The target is an acetylhydrolase from Kaistia. Its binding site consists of an exposed strand, the helix beside it and nearby loops, including the N-terminal tail.

Target sequence: MANSDLTPTEPLHPLLVEGVKARRARPAFPDVAPDVAKAMFEEMQANPSRMPEVVVVEAIEVAGAAGPLHARLYRPGVSAAAPLIVYFHGGGFVLGSYDTHDRNARRLAIATGAIVVSVNYRLAPEHPFPAAPDDADAALADLSARAEGLGADPDRVFVAGDSAGATLAIAAVLPGIGERGRQPAGLIAFYPVTDMTAIGVGESYRAFGDGNVGLSTADMLWFRGLYAPDPDQWNDPRCSPLAADVADLAGLPPTLIVTAAYDVLAQDGALFAARLATAGVTVTYRHVQGVNHGFIGVPTPPPGTIAAYEAVAEWMERVG

Starting 64-residue minibinder: MILDLSNPIIEIPPYSRLTDEEEEILVDALLKLVFGDVKFEDKKDKDVITIKISDNLEIKIYKS

This is the structural model for those sequences.
């Protein structure tokens, strides 16, 4: 039985309501040039916050498809042979960096005890699809081969991302972009984009597309226009993971999908979770109430943000 | 026992194939956190509850 209305069971947390108001006091991304949007996002998101300073941070280079990429490595402590998380940041394939998602990487490292490597992959519109998924594939292959040298357990490599970065993490484990000798131990997808053909379509977009709770339909259309300007690309599984054949999905590692109740992309995550289960993949799913798109990176974390990182840590212990 | 549906961590068993109807039921449950009759398994492990969504669908919920 299908309910026709998508109504979250908890109100959007007051701290996140404040964040939406602050974001809407600035120009919308579609209303400015892409380089202005990039600078604005860096200013908004790379702001120092109340993050603990217990994580050792190093600049490193990793392989990309068109040459070396800048990356940032986070070491959470003293654990020998820690897990490794290869992390791809969100920002609609257009915005962001390891600076804008520094809190995400630190929170992951602290919560899980993993070494985290956040990768500055190439961005649109300067480098449209498939530059970013090509970079994600190259970076994952490189870091997997280097895991032991970085102090990580080579049998406990995970790939993760949020929003657009989750889509890149998925793309990096799909067959067909290159031969990979080993799948990671797990895939962690925070509120992924899984269907570029359906922007503005479906229950989540009907409920939240006006941007009153954060990410809007207009934002999604703007990101797609810069990232994948040729509509013939939208059905490529590296652009829209939901377009992948079930047979190609069958080889994916155990997967954790985390979604936000107040999100145009809530449906994308649920649909992909169900499709992975159909393909025979072990799927763990967490639909977080009281939060919106981007919640795992907010400066002052509401309870749902804390719970999401705890769920990752617990899940990694179960699968690893 | 009280089930906290506001914070479920759901393990979806791997299936060899779902019908279109079964997939739709699963997606609806995941999006809306609406489950049918709740049946508790034996009390050997109180951290995990198995819920039958339909005749052929079940999920495991880890208590938060």
């Amino acid at each position: 039985m299908a309910n026709s209305d998508l109504t979250p069971t908890e109100p959007l947390h007051p701290l996140l309501v404040e964040g939406v108001k602050a974001r809407r006091a600035r120009p919308a991304f579609p209303d400015v040039a892409p380089d202005v949007a990039k600078a604005m996002f860096e200013e908004m998101q790379a702001n120092p916050s109340r993050m603990p300073e217990v994580v050792v941070v190093e600049a490193i280079e990793v392989a990309g498809a068109a040459g070396p990429l800048h990356a940032r490595l986070y070491r959470p402590g003293v654990s020998a042979a820690a897990p490794l998380i290869v992390y791809f940041h969100g920002g609609g394939f257009v915005l962001g960096s390891y600076d804008t998602h520094d809190r995400n990487a630190r929170r992951l490292a602290i919560a899980t005890g993993a070494i985290v490597v956040s990768v500055n992959y190439r961005l649109a519109p300067e480098h449209p699809f498939p530059a970013a998924p090509d970079d994600a594939d190259a970076a994952l292959a490189d870091l997997s081969a280097r895991a032991e040298g970085l102090g990580a357990d080579p049998d406990r490599v995970f790939v993760a991302g949020d929003s657009a970065g989750a889509t890149l993490a998925i793309a990096a484990v799909l067959p067909g972009i290159g031969e990979r000798g080993r799948q990671p131990a797990g895939l962690i997808a925070f509120y992924p984009v899984t269907d570029m053909t359906a922007i503005g379509v479906g229950e989540s977009y009907r409920a939240f597309g006006d941007g009153n709770v954060g990410l809007s339909t207009a934002d999604m259309l703007w990101f797609r226009g810069l990232y994948a300007p040729d509509p013939d690309q939208w059905n490529d599984p590296r652009c829209s993971p939901l377009a992948a054949d079930v047979a190609d999905l069958a080889g994916l590692p155990p997967t954790l999908i985390v979604t936000a109740a107040y999100d145009v992309l809530a449906q994308d995550g649920a649909l992909f979770a169900a499709r992975l289960a159909t393909a025979g993949v072990t799927v763990t799913y967490r639909h977080v109430q009281g939060v919106n798109h981007g919640f795992i990176g907010v400066p002052t974390p509401p309870p749902g943000t804390i719970a999401a990182y705890e769920a990752v840590a617990e899940w990694m212990e179960r699968v690893g | 026992m009280i089930l906290d549906l506001s914070n479920p961590i759901i393990e979806i068993p791997p299936y060899s194939r779902l019908t279109d109807e079964e997939e739709e039921i699963l997606v609806d449950a995941l999006l809306k956190l609406v489950f049918g009759d709740v049946k508790f398994e034996d009390k050997k492990d109180k951290d995990v509850i198995t819920i039958k969504i339909s005749d052929n669908l079940e999920i495991k919920i880890y208590k938060s």

All structures and outcomes here are predicted by computation, and none comes from an experiment. Each round mutates the template, meaning the best binder so far. Initially, binder Ile10 and Ile12 pair backbone to backbone with target Tyr285 and Val283, while a binder helix lies against the target's helix.

Round 1 puts tryptophan in place of Ile12, glutamine in place of Pro13 and tyrosine in place of Leu33. The variant underperforms in silico. In the template, Ile12 rests on target Ala277 and Val283, and Leu33 on target His287 and Gln289. Large rings may fit poorly there, but the variant cannot be placed reliably.

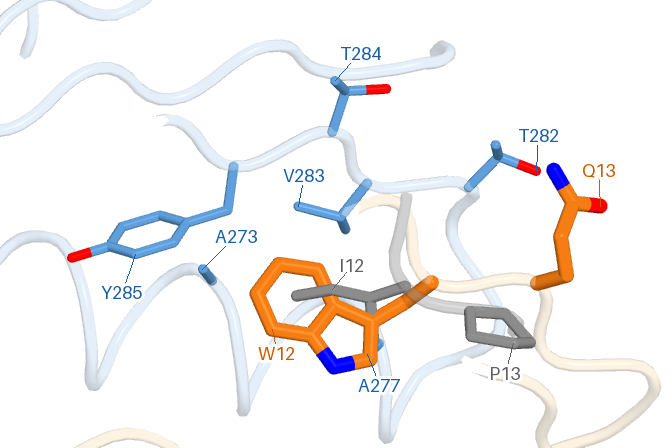
Tryptophan in place of Ile12 and glutamine in place of Pro13, old side chains gray and new orange, with target residues including Ala277 and Val283 blue. Dashes in these pictures mark polar contacts in a single prediction; only those that persist from model to model count as bonds in the text.

Round 2, with isoleucine in place of Glu11, arginine in place of Leu18 and glutamate in place of Leu30, is strongly disfavored by the calculation. Of these, only Leu30 had substantial contacts, with target Ala270 and Tyr285. Burying a charge there is a plausible cost, though no dependable structure emerges.

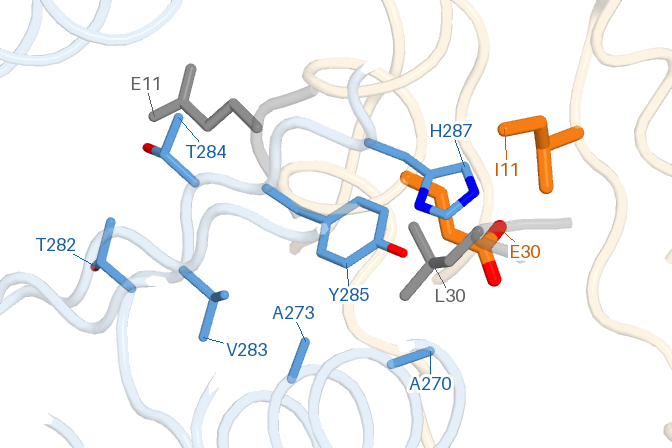
Glutamate in place of Leu30 and isoleucine in place of Glu11, overlaid on the template's pose near target Ala270, Thr284 and Tyr285.

Round 3 tries lysine in place of Glu11, giving what is expected to be a weaker binder. Glu11 only grazes the target strand and the lysine's position is uncertain, so contacts do not explain the loss.

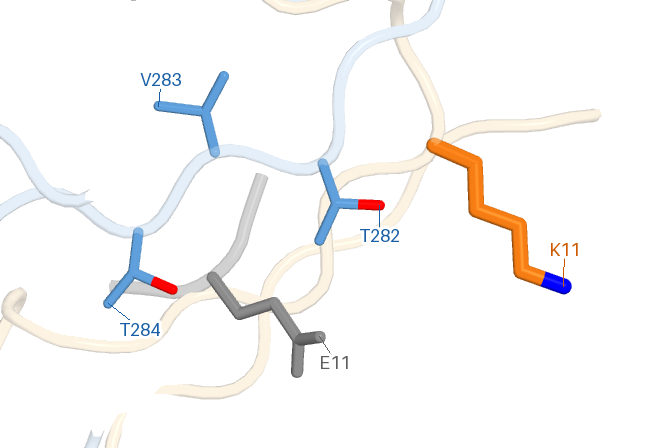
Lysine in place of Glu11, overlaid beside target Thr282, Val283 and Thr284.

Round 4 combines serine in place of Asn7, aspartate in place of Glu23 and tryptophan in place of Lys32. It greatly underperforms in silico. Asn7 hydrogen-bonds to target Arg286, while Glu23 and Lys32 form salt bridges with target Arg275 and Glu203. Shorter or uncharged replacements could break these links, but the new arrangement is unresolved.

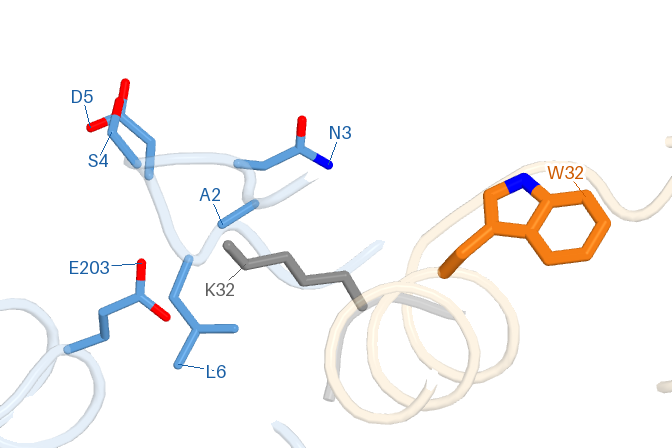
Tryptophan in place of Lys32, overlaid near target Asn3, Leu6 and Glu203.

In round 5, histidine in place of Pro14, isoleucine in place of Asp28 and tyrosine in place of Lys32 are heavily disfavored by the calculation. No trustworthy complex results. Losing the lysine's charge, or the proline's fit against target Gly280, may contribute.

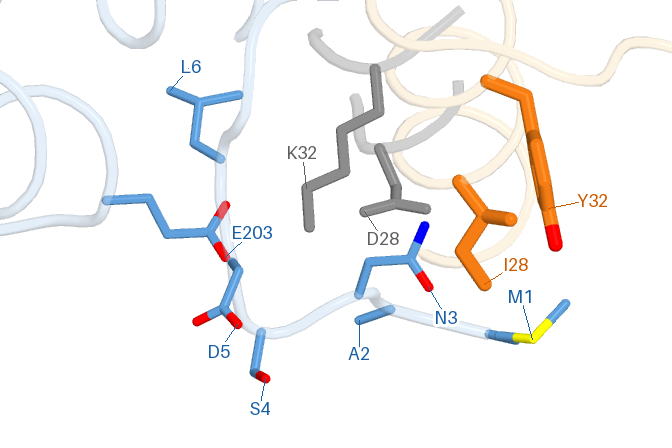
Tyrosine in place of Lys32 and isoleucine in place of Asp28, overlaid near target Asn3 and Glu203.

Round 6 puts arginine in place of Ser6, methionine in place of Pro13 and phenylalanine in place of Arg17. This is expected to be a much stronger binder and becomes the template. The old residues hardly met the target. Now Arg6 forms a salt bridge with target Glu10, and Phe17 settles on target Val246, Ala250 and Ala279, a nonpolar patch suited to an aromatic ring. Met13 makes no lasting contact. The binder also shifts, and no single mutation can take the credit.

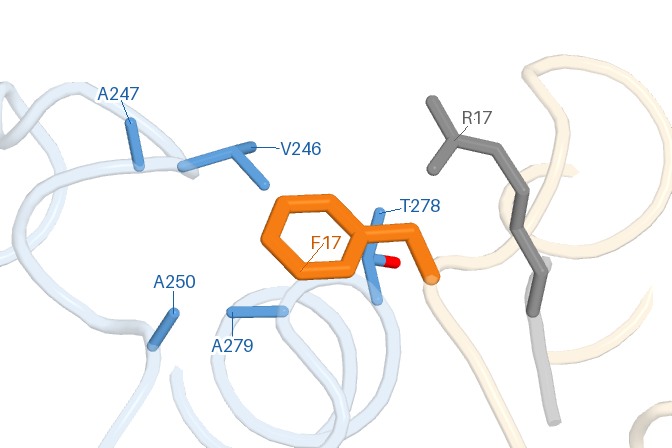
Phenylalanine in place of Arg17 near target Val246, Ala250 and Ala279, with the old binder overlaid on the new pose.

Round 7, leucine in place of Ile10, outperforms the template in silico and is carried forward. The backbone hydrogen bond to target Tyr285 remains, while packing against that residue drops away. The contacts leave the gain unexplained.

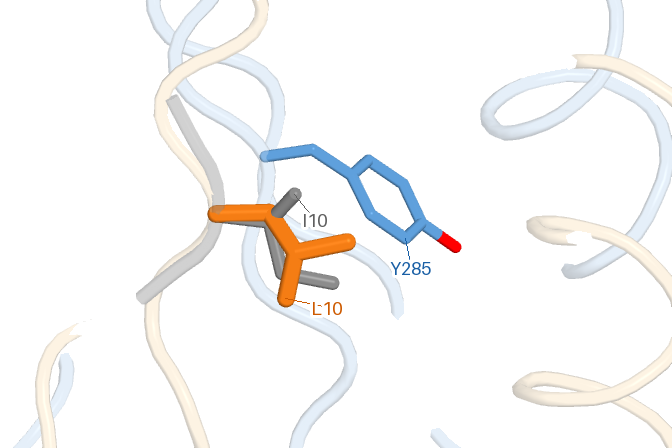
Leucine in place of Ile10 beside target Tyr285.

Round 8 tries asparagine in place of Gly36, which the calculation disfavors. Neither residue engages the target much. Elsewhere, binder Val34 loses target Ala266 and His287 while other contacts form, so the cost may be indirect.

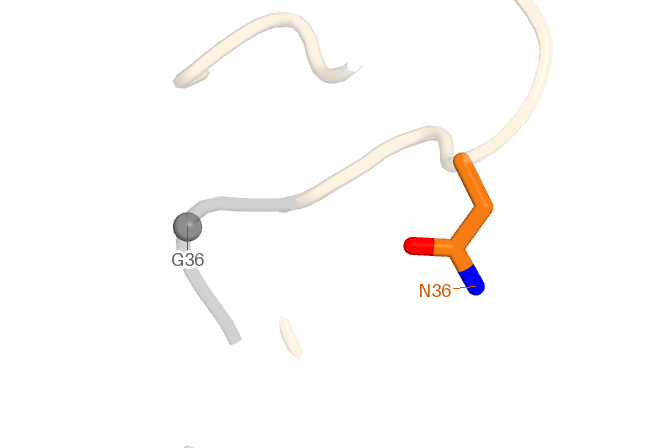
Asparagine in place of Gly36, with no target residue close enough to draw.

Round 9 brings valine in place of Ile9, threonine in place of Leu10 and isoleucine in place of Ser16. A much weaker binder is expected. Ile9 leans on target Arg286 and Leu10 pairs with target Tyr285. Smaller or more polar side chains may support this pairing less well, although the variant's placement is uncertain.

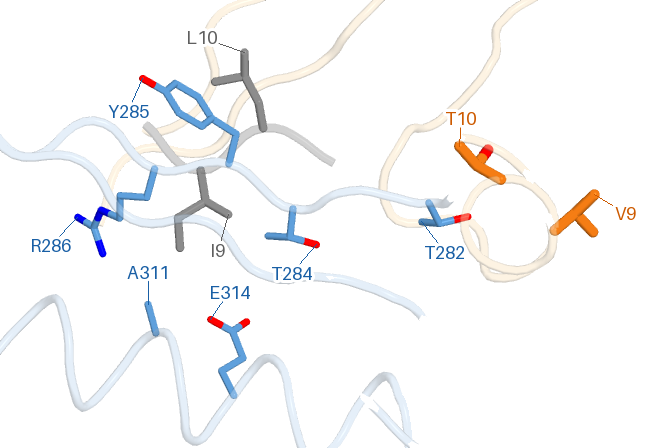
Valine in place of Ile9 and threonine in place of Leu10, overlaid near target Tyr285 and Arg286.

With lysine in place of Asn7, serine in place of Pro8 and isoleucine in place of Tyr62, round 10 underperforms by a wide margin in silico. Only Asn7 was firmly engaged, hydrogen-bonding to target Arg286 and Gln289. Its replacement is a suspect, but there is no reliable structure to check.

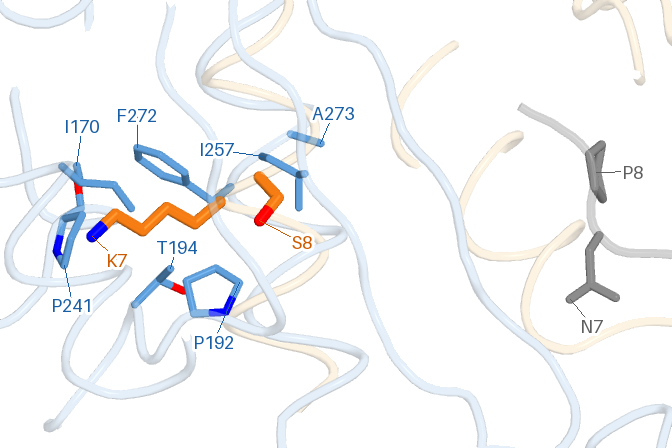
Lysine in place of Asn7 and serine in place of Pro8, overlaid, with target residues including Phe272 and Ala273.

Round 11 tests lysine in place of Asn7 alone, and the calculation strongly disfavors it. Lysine keeps the backbone bond to target Arg286 and gains a salt bridge with target Glu10, but loses the contacts with target Gln289. Binder Arg6 already pairs with that glutamate in the template, so a second positive charge may offer little compensation.

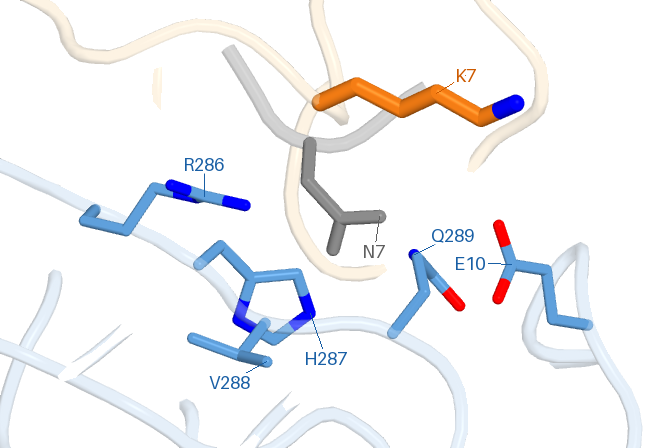
Lysine in place of Asn7 near target Glu10, Arg286 and Gln289.

Round 12, tryptophan in place of Glu11, performs about the same in silico, and the template stays. Where glutamate skimmed the surface, the ring lies against target Thr284, Trp315, Arg318 and Val319. Added contact does not guarantee a predicted gain.

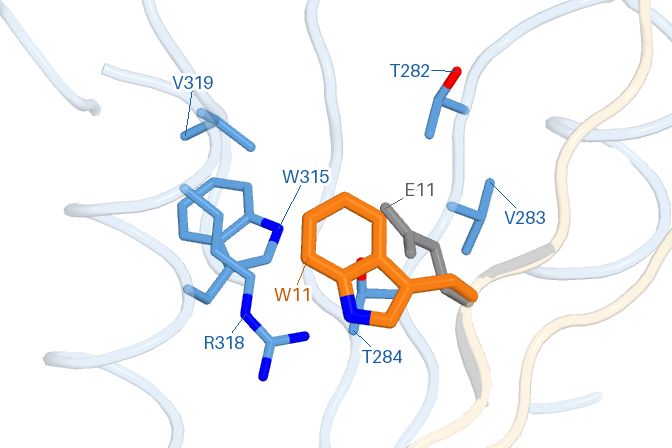
Tryptophan in place of Glu11 near target Thr284, Trp315 and Arg318.

Round 13 puts glutamate in place of Lys43. The calculation is essentially indifferent, and the mutation is not kept. Neither side chain holds a target contact, which probably explains why this loop tolerates the charge reversal.

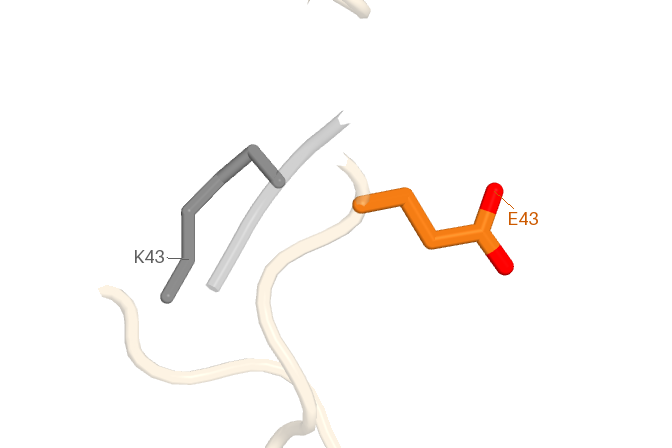
Glutamate in place of Lys43, with no target residue nearby.

In round 14, asparagine in place of Phe17 is expected to give a weaker binder. The ring covered target Val246, Ala250 and Ala279, whereas the small polar amide only brushes the area. This isolated change suggests that nonpolar packing here matters.

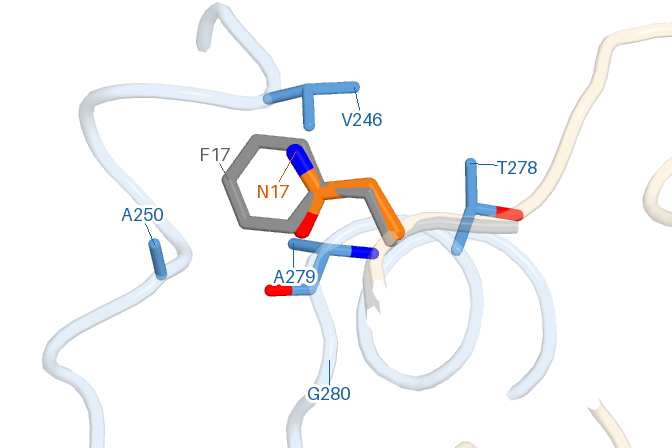
Asparagine in place of Phe17 near target Val246, Ala250 and Ala279.

Round 15 combines lysine in place of Asn7, tyrosine in place of Met13 and arginine in place of Phe17, and underperforms in silico. Tyr13 gains packing with target Thr282, but Lys7 rests against target Arg286 without the former hydrogen bonds, and Arg17 retains only Val246 of the target's nonpolar patch. The losses seem to outweigh the gains.

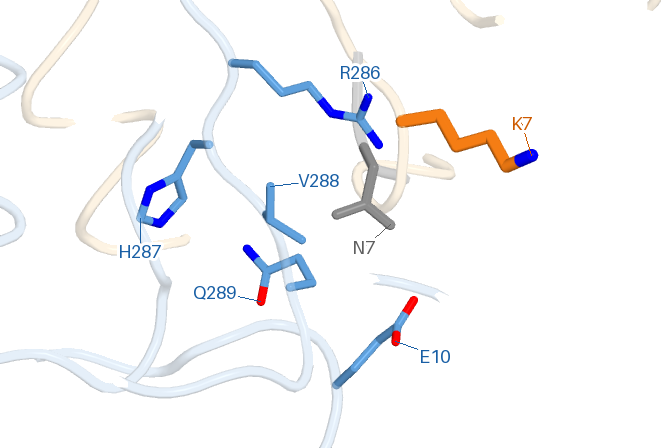
Lysine in place of Asn7 beside target Arg286 and Gln289.

Round 16, glutamate in place of Ile9, is disfavored by the calculation. Isoleucine lay against target Arg286; glutamate does too, and adds salt bridges to target Arg286 and Arg318. Those bridges may not repay the cost of stripping water from the charge and removing a good strand-forming residue.

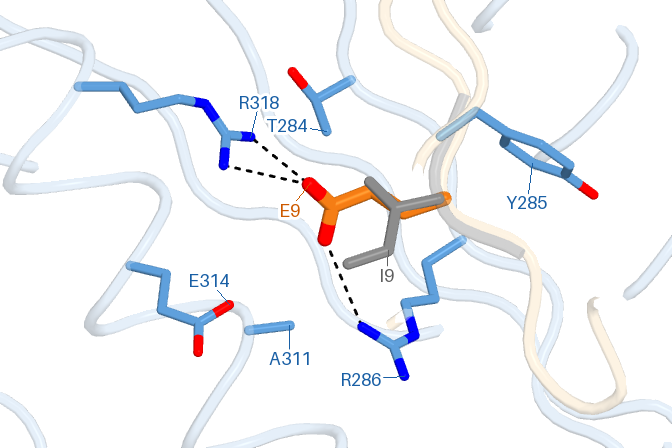
Glutamate in place of Ile9 near target Arg286 and Arg318.

Round 17 puts serine in place of Arg6, lysine in place of Asn7 and leucine in place of Phe35. The calculation favors the variant, which becomes the template. Positions 6 and 7 trade partners: Lys7 takes over the salt bridge to target Glu10, and Ser6 makes a backbone hydrogen bond to target Gln289. Leu35 gives up phenylalanine's contacts, including target Leu6, which binder Leu31 and Leu33 now engage. Every earlier Lys7 variant retained Arg6, so lysine may suit this spot only without a competing charge, though Leu35's effect cannot be separated.

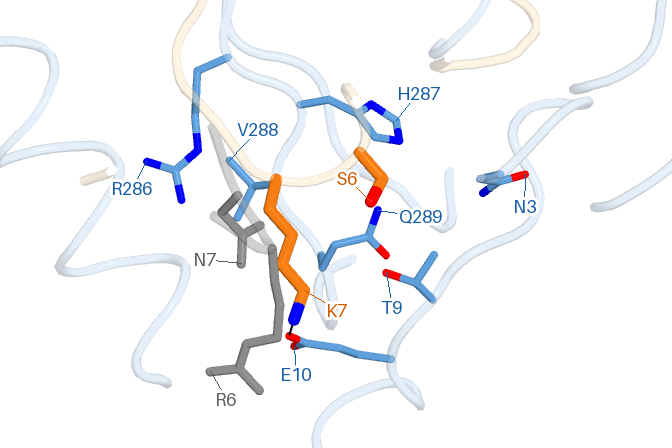
Lysine in place of Asn7 and serine in place of Arg6 near target Glu10 and Gln289.

The best design overall comes from round 17 and is expected to be a much stronger binder than the start, from which it differs by Lys7, Leu10, Met13, Phe17 and Leu35.

Final sequence: MILDLSKPILEIMPYSFLTDEEEEILVDALLKLVLGDVKFEDKKDKDVITIKISDNLEIKIYKS

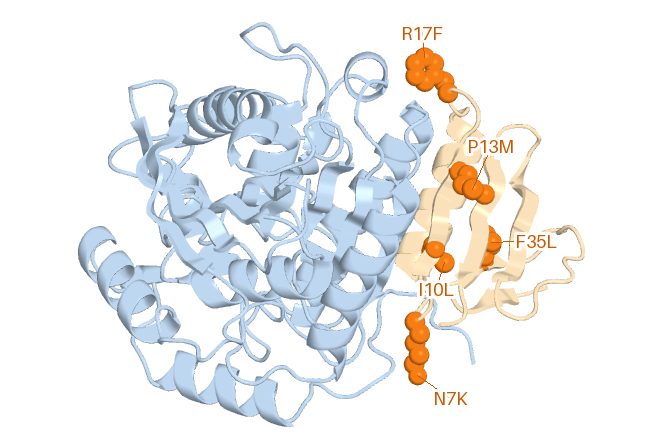
The whole final complex, target pale blue and binder pale orange, with side chains that differ from the start as orange spheres.

The predictions favor a binder that pairs with the target strand at Val283 and Tyr285, using aliphatic residues such as the binder's Ile9, Leu10 and Ile12. They favor a large nonpolar side chain at binder position 17, over target Val246, Ala250 and Ala279, and one positive charge at binder position 6 or 7 for target Glu10. The favored designs also keep binder Leu26, Val27, Leu30 and Leu31 against the target helix, with binder Glu23 facing target Arg275, though none of these is tested alone. The predictions argue against positive charges at both binder positions 6 and 7, glutamate at 9, lysine at 11, polar residues at 17 and, less certainly, a charge at 30.